Designing a minibinder against a PqqD family protein

The target is a PqqD family protein, or possibly one domain of it. The site of interest combines strands, loops and the end of a helix, with a mixture of hydrophobic and charged side chains.

The target sequence: MNLEELAGSFPVRLPVWWGRRGAPGPHPELEGVTGRFVVIRHPKKFKRFEGVLAKIMRAPKELRRPLDDMNSLLWELCDGSRTFEEICALLDSTFHERIAPVKDRTAAAITRLNQLGLIGLSHKQFDGEWESGPGIDPSGELEAPDEKLNLDWD

The starting design, a helical minibinder of 66 residues: QLFEFYSLMRKFLYYKSENNPEGIREVLKQLEKLIEEAEDEEERKFIEKTYRIVARELKELEAELQ

Folding the sequences together gives this model.
């Protein structure tokens, strides 16, 4: 996606399993925005024999993608209530030089999340909330990712 | 099947932004197929939860258009 596609659009988290962990970092005081680190859960797809092998080896049933502090805040802001420009302003006021140039950096992050199938764009404000908020249980806290999965920390 | 689910959600966002209830109904039909085809109970419950959200959004849109 380029800046023209993003201009005036409302990025919307798709209904995926995700959660929070750790103490709050810098964040704007907004409902549903905590400044905690986000971990996105991707359920593993088990083919018939892969599911049997996973049980025998006690492999995890899910893949977890931890996000860094800036991408975690971006994720929390992408609830469909804010335009791309509003998100950029909030990230800029929170992270300053760390996210400069904010429009390019934010666009790249949203594009990557969209390519992974995690965020969509709406032409209108999306006022509803997915019941699949943070984690499977929105009030719950996700466990730390299994270290042997060697998940990237971006 | 996971990629199909996400494709349906992007279609839902498009149809909702266009105020197109017929498009949203088609998304619901496709979600019903994914629920029937799900082999993992956690996956099925997740898709069912999403189905209820999309159905609620359709109901609200239809009420607004009346």
């Amino acid at each position: 996606m380029n800046l023209e596609e993003l201009a005036g659009s409302f990025p919307v988290r798709l209904p995926v399993w995700w959660g929070r962990r750790g103490a709050p970092g810098p964040h704007p005081e907004l409902e549903g925005v905590t400044g905690r680190f986000v971990v996105i859960r991707h359920p593993k797809k088990f083919k018939r024999f892969e599911g049997v092998l996973a049980k025998i080896m006690r492999a995890p049933k899910e893949l977890r993608r931890p996000l860094d502090d800036m991408n975690s805040l971006l994720w929390e802001l992408c609830d469909g209530s804010r335009t791309f420009e509003e998100i950029c302003a909030l990230l800029d006021s929170t992270f300053h030089e760390r996210i400069a140039p904010v429009k390019d950096r934010t666009a790249a992050a949203i594009t990557r999340l969209n390519q992974l199938g995690l965020i969509g764009l709406s032409h209108k404000q999306f006022d509803g909330e997915w019941e699949s908020g943070p984690g499977i249980d929105p009030s719950g806290e996700l466990e730390a990712p299994d270290e042997k999965l060697n998940l990237d920390w971006d | 099947q996971l990629f199909e689910f996400y494709s349906l959600m992007r279609k839902f966002l498009y149809y909702k932004s266009e105020n197109n209830p017929e498009g949203i109904r088609e998304v619901l039909k496709q979600l019903e197929k994914l629920i029937e085809e799900a082999e993992d109970e956690e996956e099925r419950k997740f898709i069912e939860k999403t189905y209820r959200i999309v159905a609620r959004e359709l109901k609200e849109l239809e009420a607004e258009l009346q």

All structures and outcomes here are computed predictions about the interface, not measurements. Each variant is made from the working design, the best so far, and compared with it. Mutations always refer to the binder.

The first variant makes R10H and S17I in helix 1. The starting design has no reliable placement on the target, so none of its residues has contacts to report. If these mutations are made, the binder is predicted to bind worse. It too lacks a reliable placement, leaving the loss unexplained.

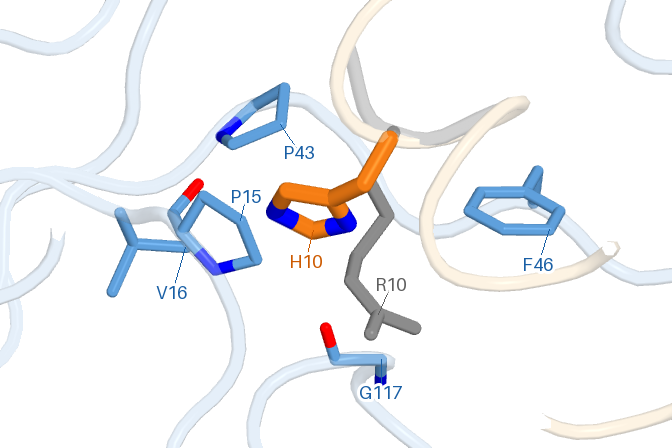
R10H, with the old binder overlaid on the new pose, shows the old side chain in gray, the new in orange, and target Pro15, Val16 and Pro43 in blue. The close-ups each come from a single predicted structure, whose polar contacts are dashed; the text counts only contacts that most of the models share.

Next, L2F and R56F put phenylalanines in helices 1 and 3. This variant should bind about as well as the working design, and it is not kept. Binder Phe2 rests against target Pro43 and Lys45, while Phe56 finds no lasting partner.

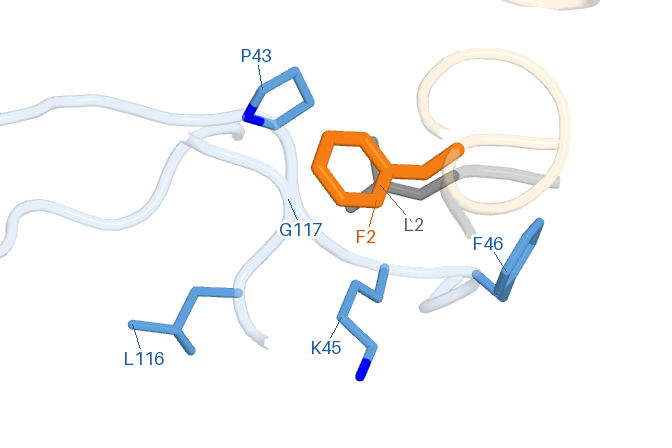
L2F beside target Pro43, Lys45 and Phe46.

Y6I, L13W and E42Y remove one aromatic side chain from helix 1, add another there, and replace an acid in helix 3. With these in place, predicted binding falls. No dependable pose emerges to explain why.

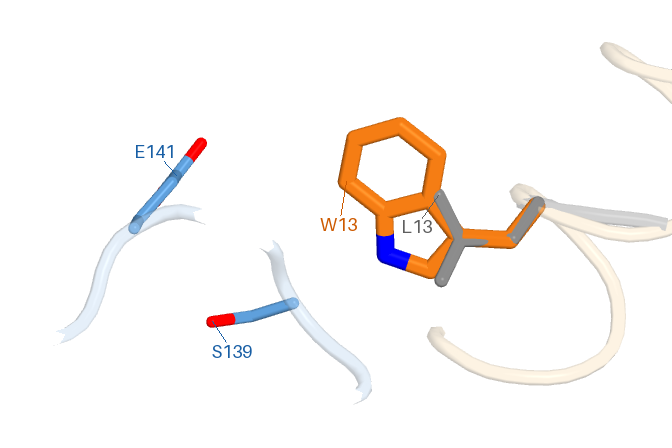
L13W near target Ser139 and Glu141, with the old binder overlaid on the new pose.

Y6R, S17V and F46H add a positive charge and a small hydrophobic group to helix 1, and a more polar ring to helix 3. If they are made, the binder is expected to bind worse. Its position remains uncertain, and no single mutation can be blamed.

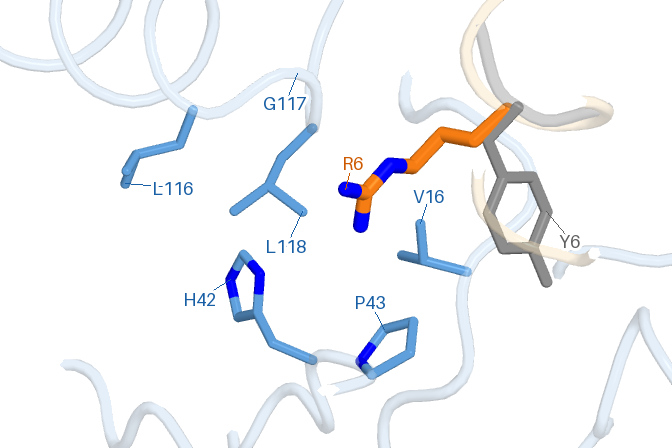
Y6R near target Val16, His42 and Gly117, with the old binder overlaid on the new pose.

Q1E, R10M and F12L make the binder's first residue acidic and take a charge and a ring from helix 1. This variant should bind less tightly than the working design. Again there are no trustworthy contacts to interpret.

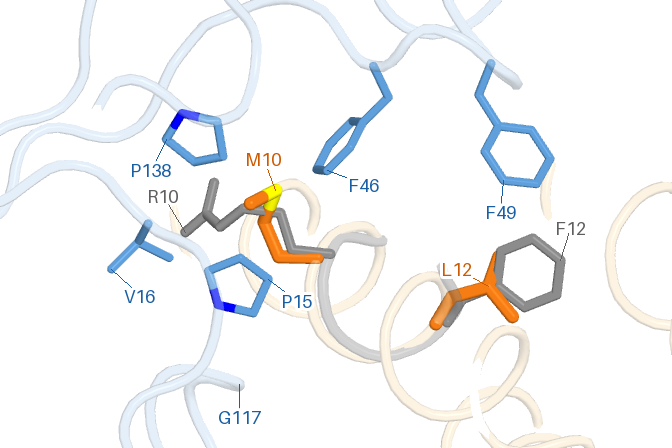
R10M and F12L near target Pro15, Val16 and Phe49, with the old binder overlaid on the new pose.

F12L now comes with K16P, also in helix 1. With this pair in place, modelled binding drops, and the pose stays unresolved. Proline lacks the backbone hydrogen that a helix uses for bonding, so it may disturb the binder's own structure.

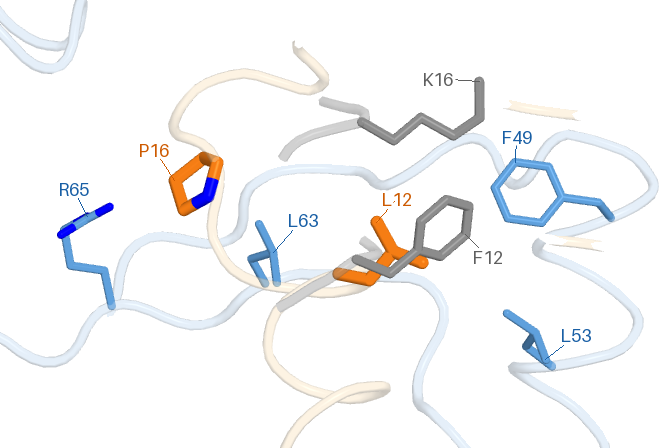
F12L and K16P near target Phe49, Leu53 and Leu63, with the old binder overlaid on the new pose.

L13F enlarges a hydrophobic side chain in helix 1, and E42L removes a charge from helix 3. If both are made, the binder is predicted to bind worse. Its placement is too uncertain to suggest a cause.

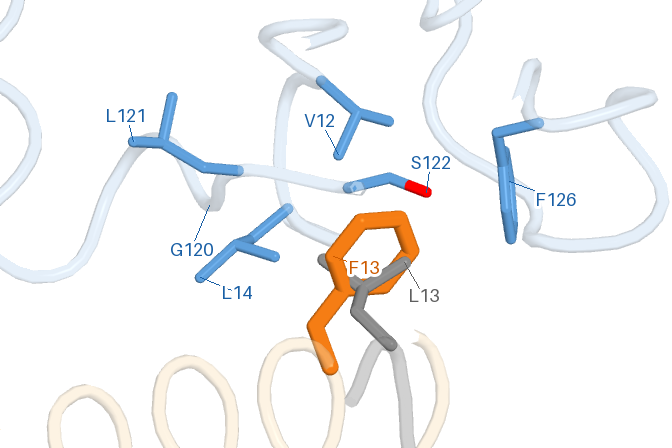
L13F beside target Val12, Leu14 and Phe126.

Still on the starting design, Y6R is paired with T50N, which swaps threonine for asparagine in helix 3. This variant should bind far more tightly, and it becomes the working design. The binder now has a defined pose. Its Arg6 lies against target Leu14 and Val16 and hydrogen bonds to the backbone of Gly117, while its Asn50 meets target Pro15 and bonds to the backbone of Glu131.

Arginine plausibly suits this spot because its long stem covers hydrophobic groups while its tip reaches a backbone oxygen. Yet Y6R also appears in an earlier losing variant, so its companions matter, and the credit belongs to the pair.

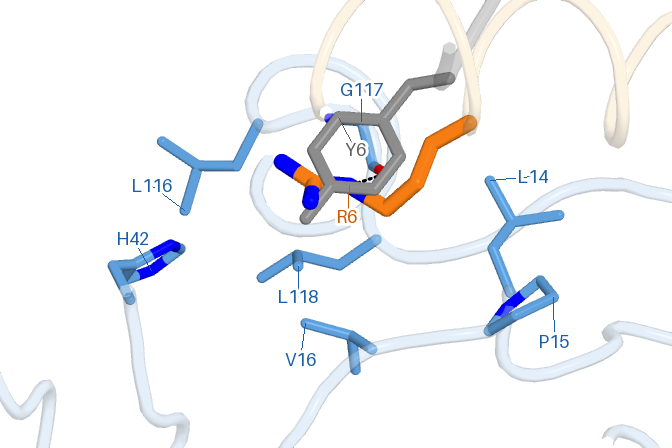
Y6R beside target Leu14, Val16 and Gly117.

S17R and F46L come next. Binder Ser17 touches target Ser122 and His123, and binder Phe46 covers target Pro15, Val16, Trp17, Ser132 and Gly133. With both mutations in place, predicted binding falls sharply, and the defined pose is lost. Leucine may cover too little of that broad patch, or arginine may crowd the serine's space.

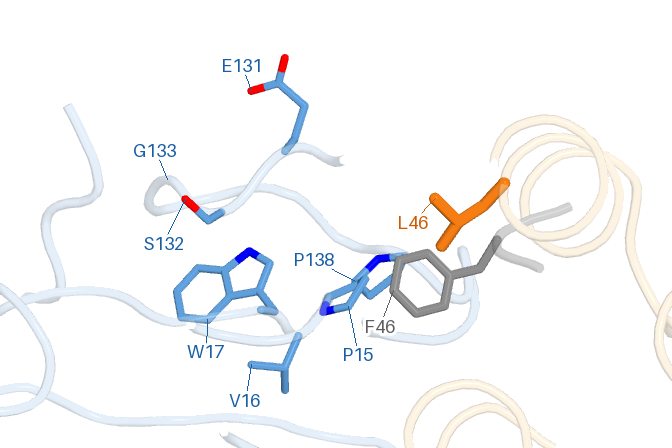
F46L beside target Pro15, Val16 and Trp17.

R10G, S17W and F46V alter the same two positions plus binder Arg10, which touches target Leu14 and Gly120 and hydrogen bonds to the backbone of Asn114. If all three are made, the binder is expected to bind far worse. No reliable pose remains. Shrinking two contact residues while greatly enlarging a third probably spoils the fit.

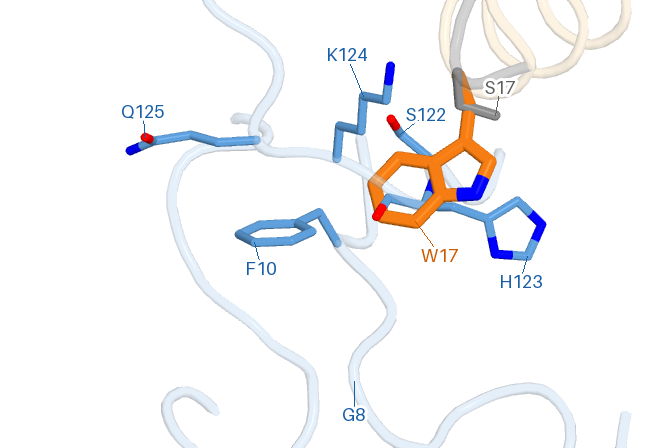
S17W near target Ser122, His123 and Lys124, with the variant overlaid on the earlier pose.

R10K, L13Q and Y14Q change that arginine and two helix neighbors. Binder Leu13 sits among target Val12, Gly120, Phe126 and Trp130, while binder Tyr14 only grazes target His123. This variant should bind much less tightly than the working design. It has no settled placement, perhaps because polar glutamine suits the greasy patch poorly, or because lysine cannot reproduce arginine's hydrogen bonding.

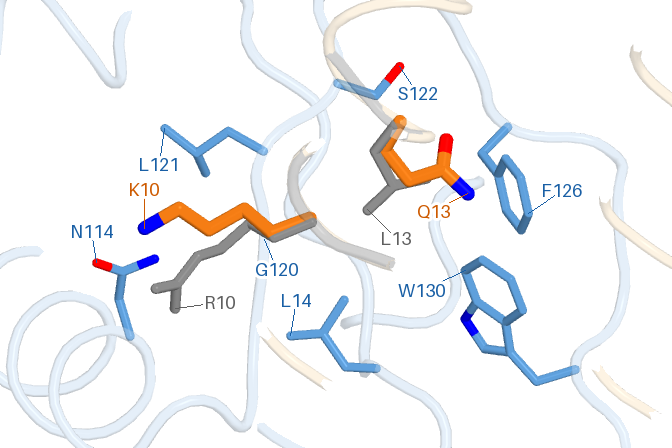
L13Q and R10K near target Leu14, Asn114 and Trp130, with the variant overlaid on the earlier pose.

F5Y adds a hydroxyl to a ring resting on target Pro15, and E18S shortens a residue that brushes target His123. With these in place, computed binding falls steeply. Both positions keep their contacts. Elsewhere, binder Leu2 loses target Trp17 and binder Arg6 loses target Leu14, while binder Asn50 gains packing against target Glu131. Helix 1 may shift, but the contacts do not readily explain so large a loss.

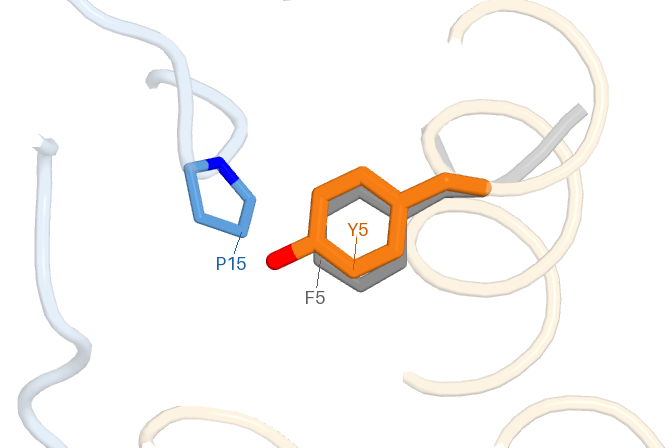
F5Y beside target Pro15.

M9L, R10Q and L13F rework the middle of helix 1. Binder Met9 touches target Pro15 and Trp130, Arg10 bonds to target Asn114, and Leu13 occupies the hydrophobic patch. If these mutations are made, the binder is predicted to bind better, and all three are carried forward.

Binder Leu9 keeps methionine's partners. Gln10 stays against target Leu14 and hydrogen bonds to the backbones of both Asn114 and Ile119. Binder Phe13 spans target Val12, Leu14, Ser122, Phe126 and Trp130, and binder Ser17 gains a bond to the backbone of target His123. Fuller packing and added hydrogen bonds probably help, though no mutation is isolated. L13F's earlier loss comes with a different companion, in a binder without a settled pose.

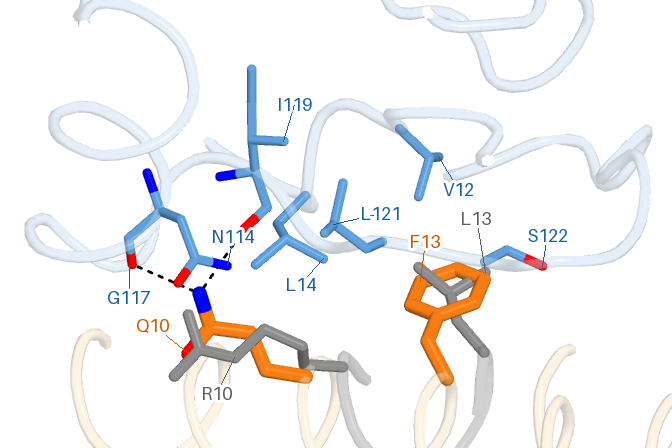
L13F and R10Q beside target Val12, Leu14, Asn114 and Ile119.

F3L and L9F follow. Binder Phe3 touches target Leu116, and binder Leu9 touches target Pro15 and Trp130. This variant should bind less tightly than the working design. Leu3 has no stable contact, and Phe9 gains no new partner. Binder Leu2 and Arg6 also lose target Pro43 and Leu14, respectively. The shorter residue may fall out of reach, or the new ring may nudge the helix aside.

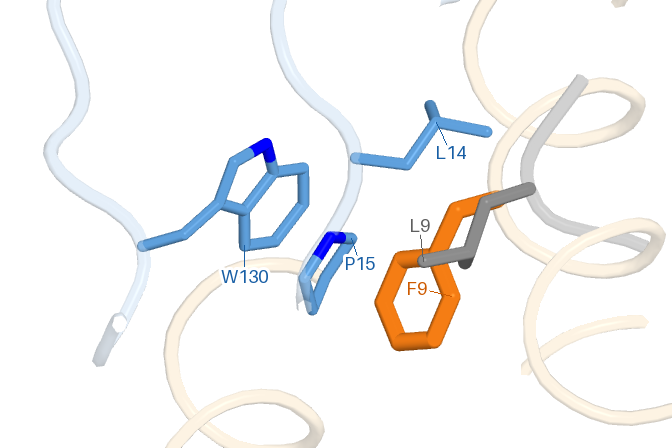
L9F beside target Leu14, Pro15 and Trp130.

E18R and E57K reverse two charges. Binder Glu18 has no consistent partner, while Glu57, in helix 3, leans on target Phe126 close to the similarly negative Asp127. With both mutations in place, predicted binding rises, and this becomes the working design. Binder Lys57 keeps the Phe126 contact and forms a salt bridge with target Glu129, while binder Arg18 stays unengaged. Replacing repulsion with attraction is the likely benefit, although the mutations are not tested separately and hydrogen bonds to target His123 and Lys124 are lost.

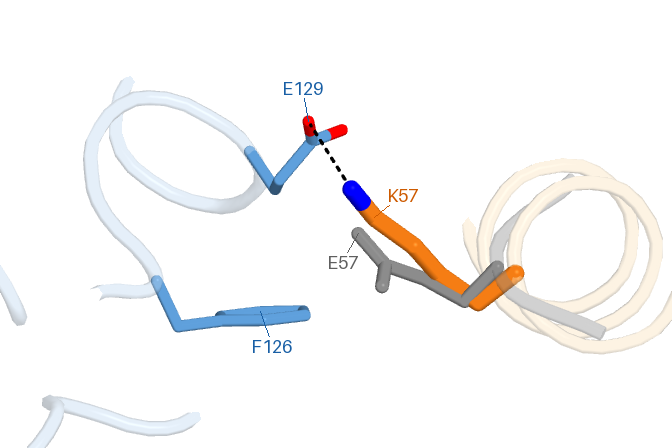
E57K beside target Phe126 and Glu129.

Q10Y and E64N replace the glutamine bonded to target Asn114 and Ile119 and a helix 3 glutamate that forms a salt bridge with target Lys124. If both are made, the binder is expected to bind far worse. Its pose becomes uncertain. Rigid, bulky tyrosine probably cannot reproduce glutamine's bonds, and neutral asparagine cannot form the salt bridge, so either could be responsible.

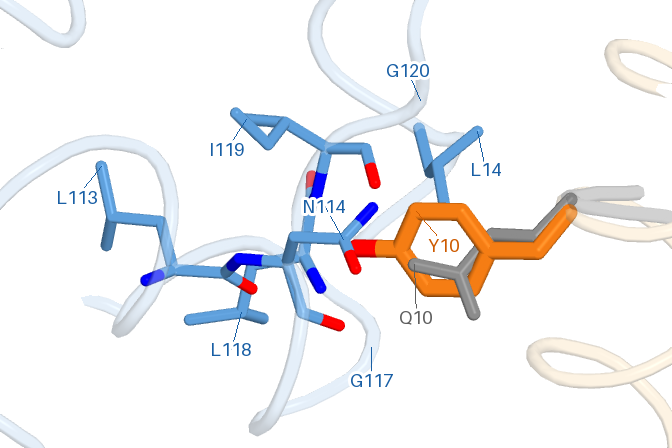
Q10Y near target Leu14, Asn114 and Ile119, with the variant overlaid on the earlier pose.

The best design overall carries Y6R, M9L, R10Q, L13F, E18R, T50N and E57K. It has a confidently modelled interface and is predicted to bind far better than the start.

Its sequence: QLFEFRSLLQKFFYYKSRNNPEGIREVLKQLEKLIEEAEDEEERKFIEKNYRIVARKLKELEAELQ

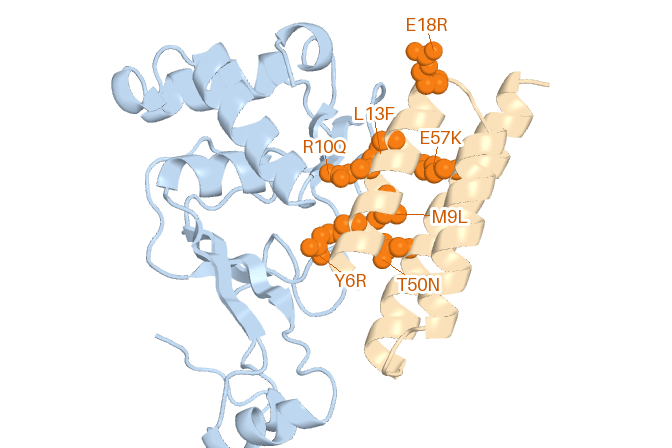
The final complex, with the target in pale blue, the binder in pale orange and the mutated side chains as orange spheres.

The predictions favor a binder that covers the target's hydrophobic surface at Val12, Leu14, Pro15, Trp17, Phe126 and Trp130. Binder helix 1 does much of this with aromatic rings at positions 5, 12 and 13 and leucines at 2 and 9, while helix 3 adds Phe46, Asn50 and Ile53. Alongside them, the models favor flexible hydrogen bond donors that reach the target's backbone: binder Arg6 for target Gly117, and binder Gln10 for target Asn114 and Ile119.

Along helix 3, the favored charges complement the target's. Binder Arg56 and Lys57 pair with target Glu129, and binder Glu43 and Glu64 with target Lys45 and Lys124. The predictions argue against an acid at binder position 57, bulk at 17, polar or smaller replacements for the hydrophobic residues at 13 and 46, tyrosine at 5 or 10, and proline within helix 1. Each of those warnings is an inference from mutations made in combination.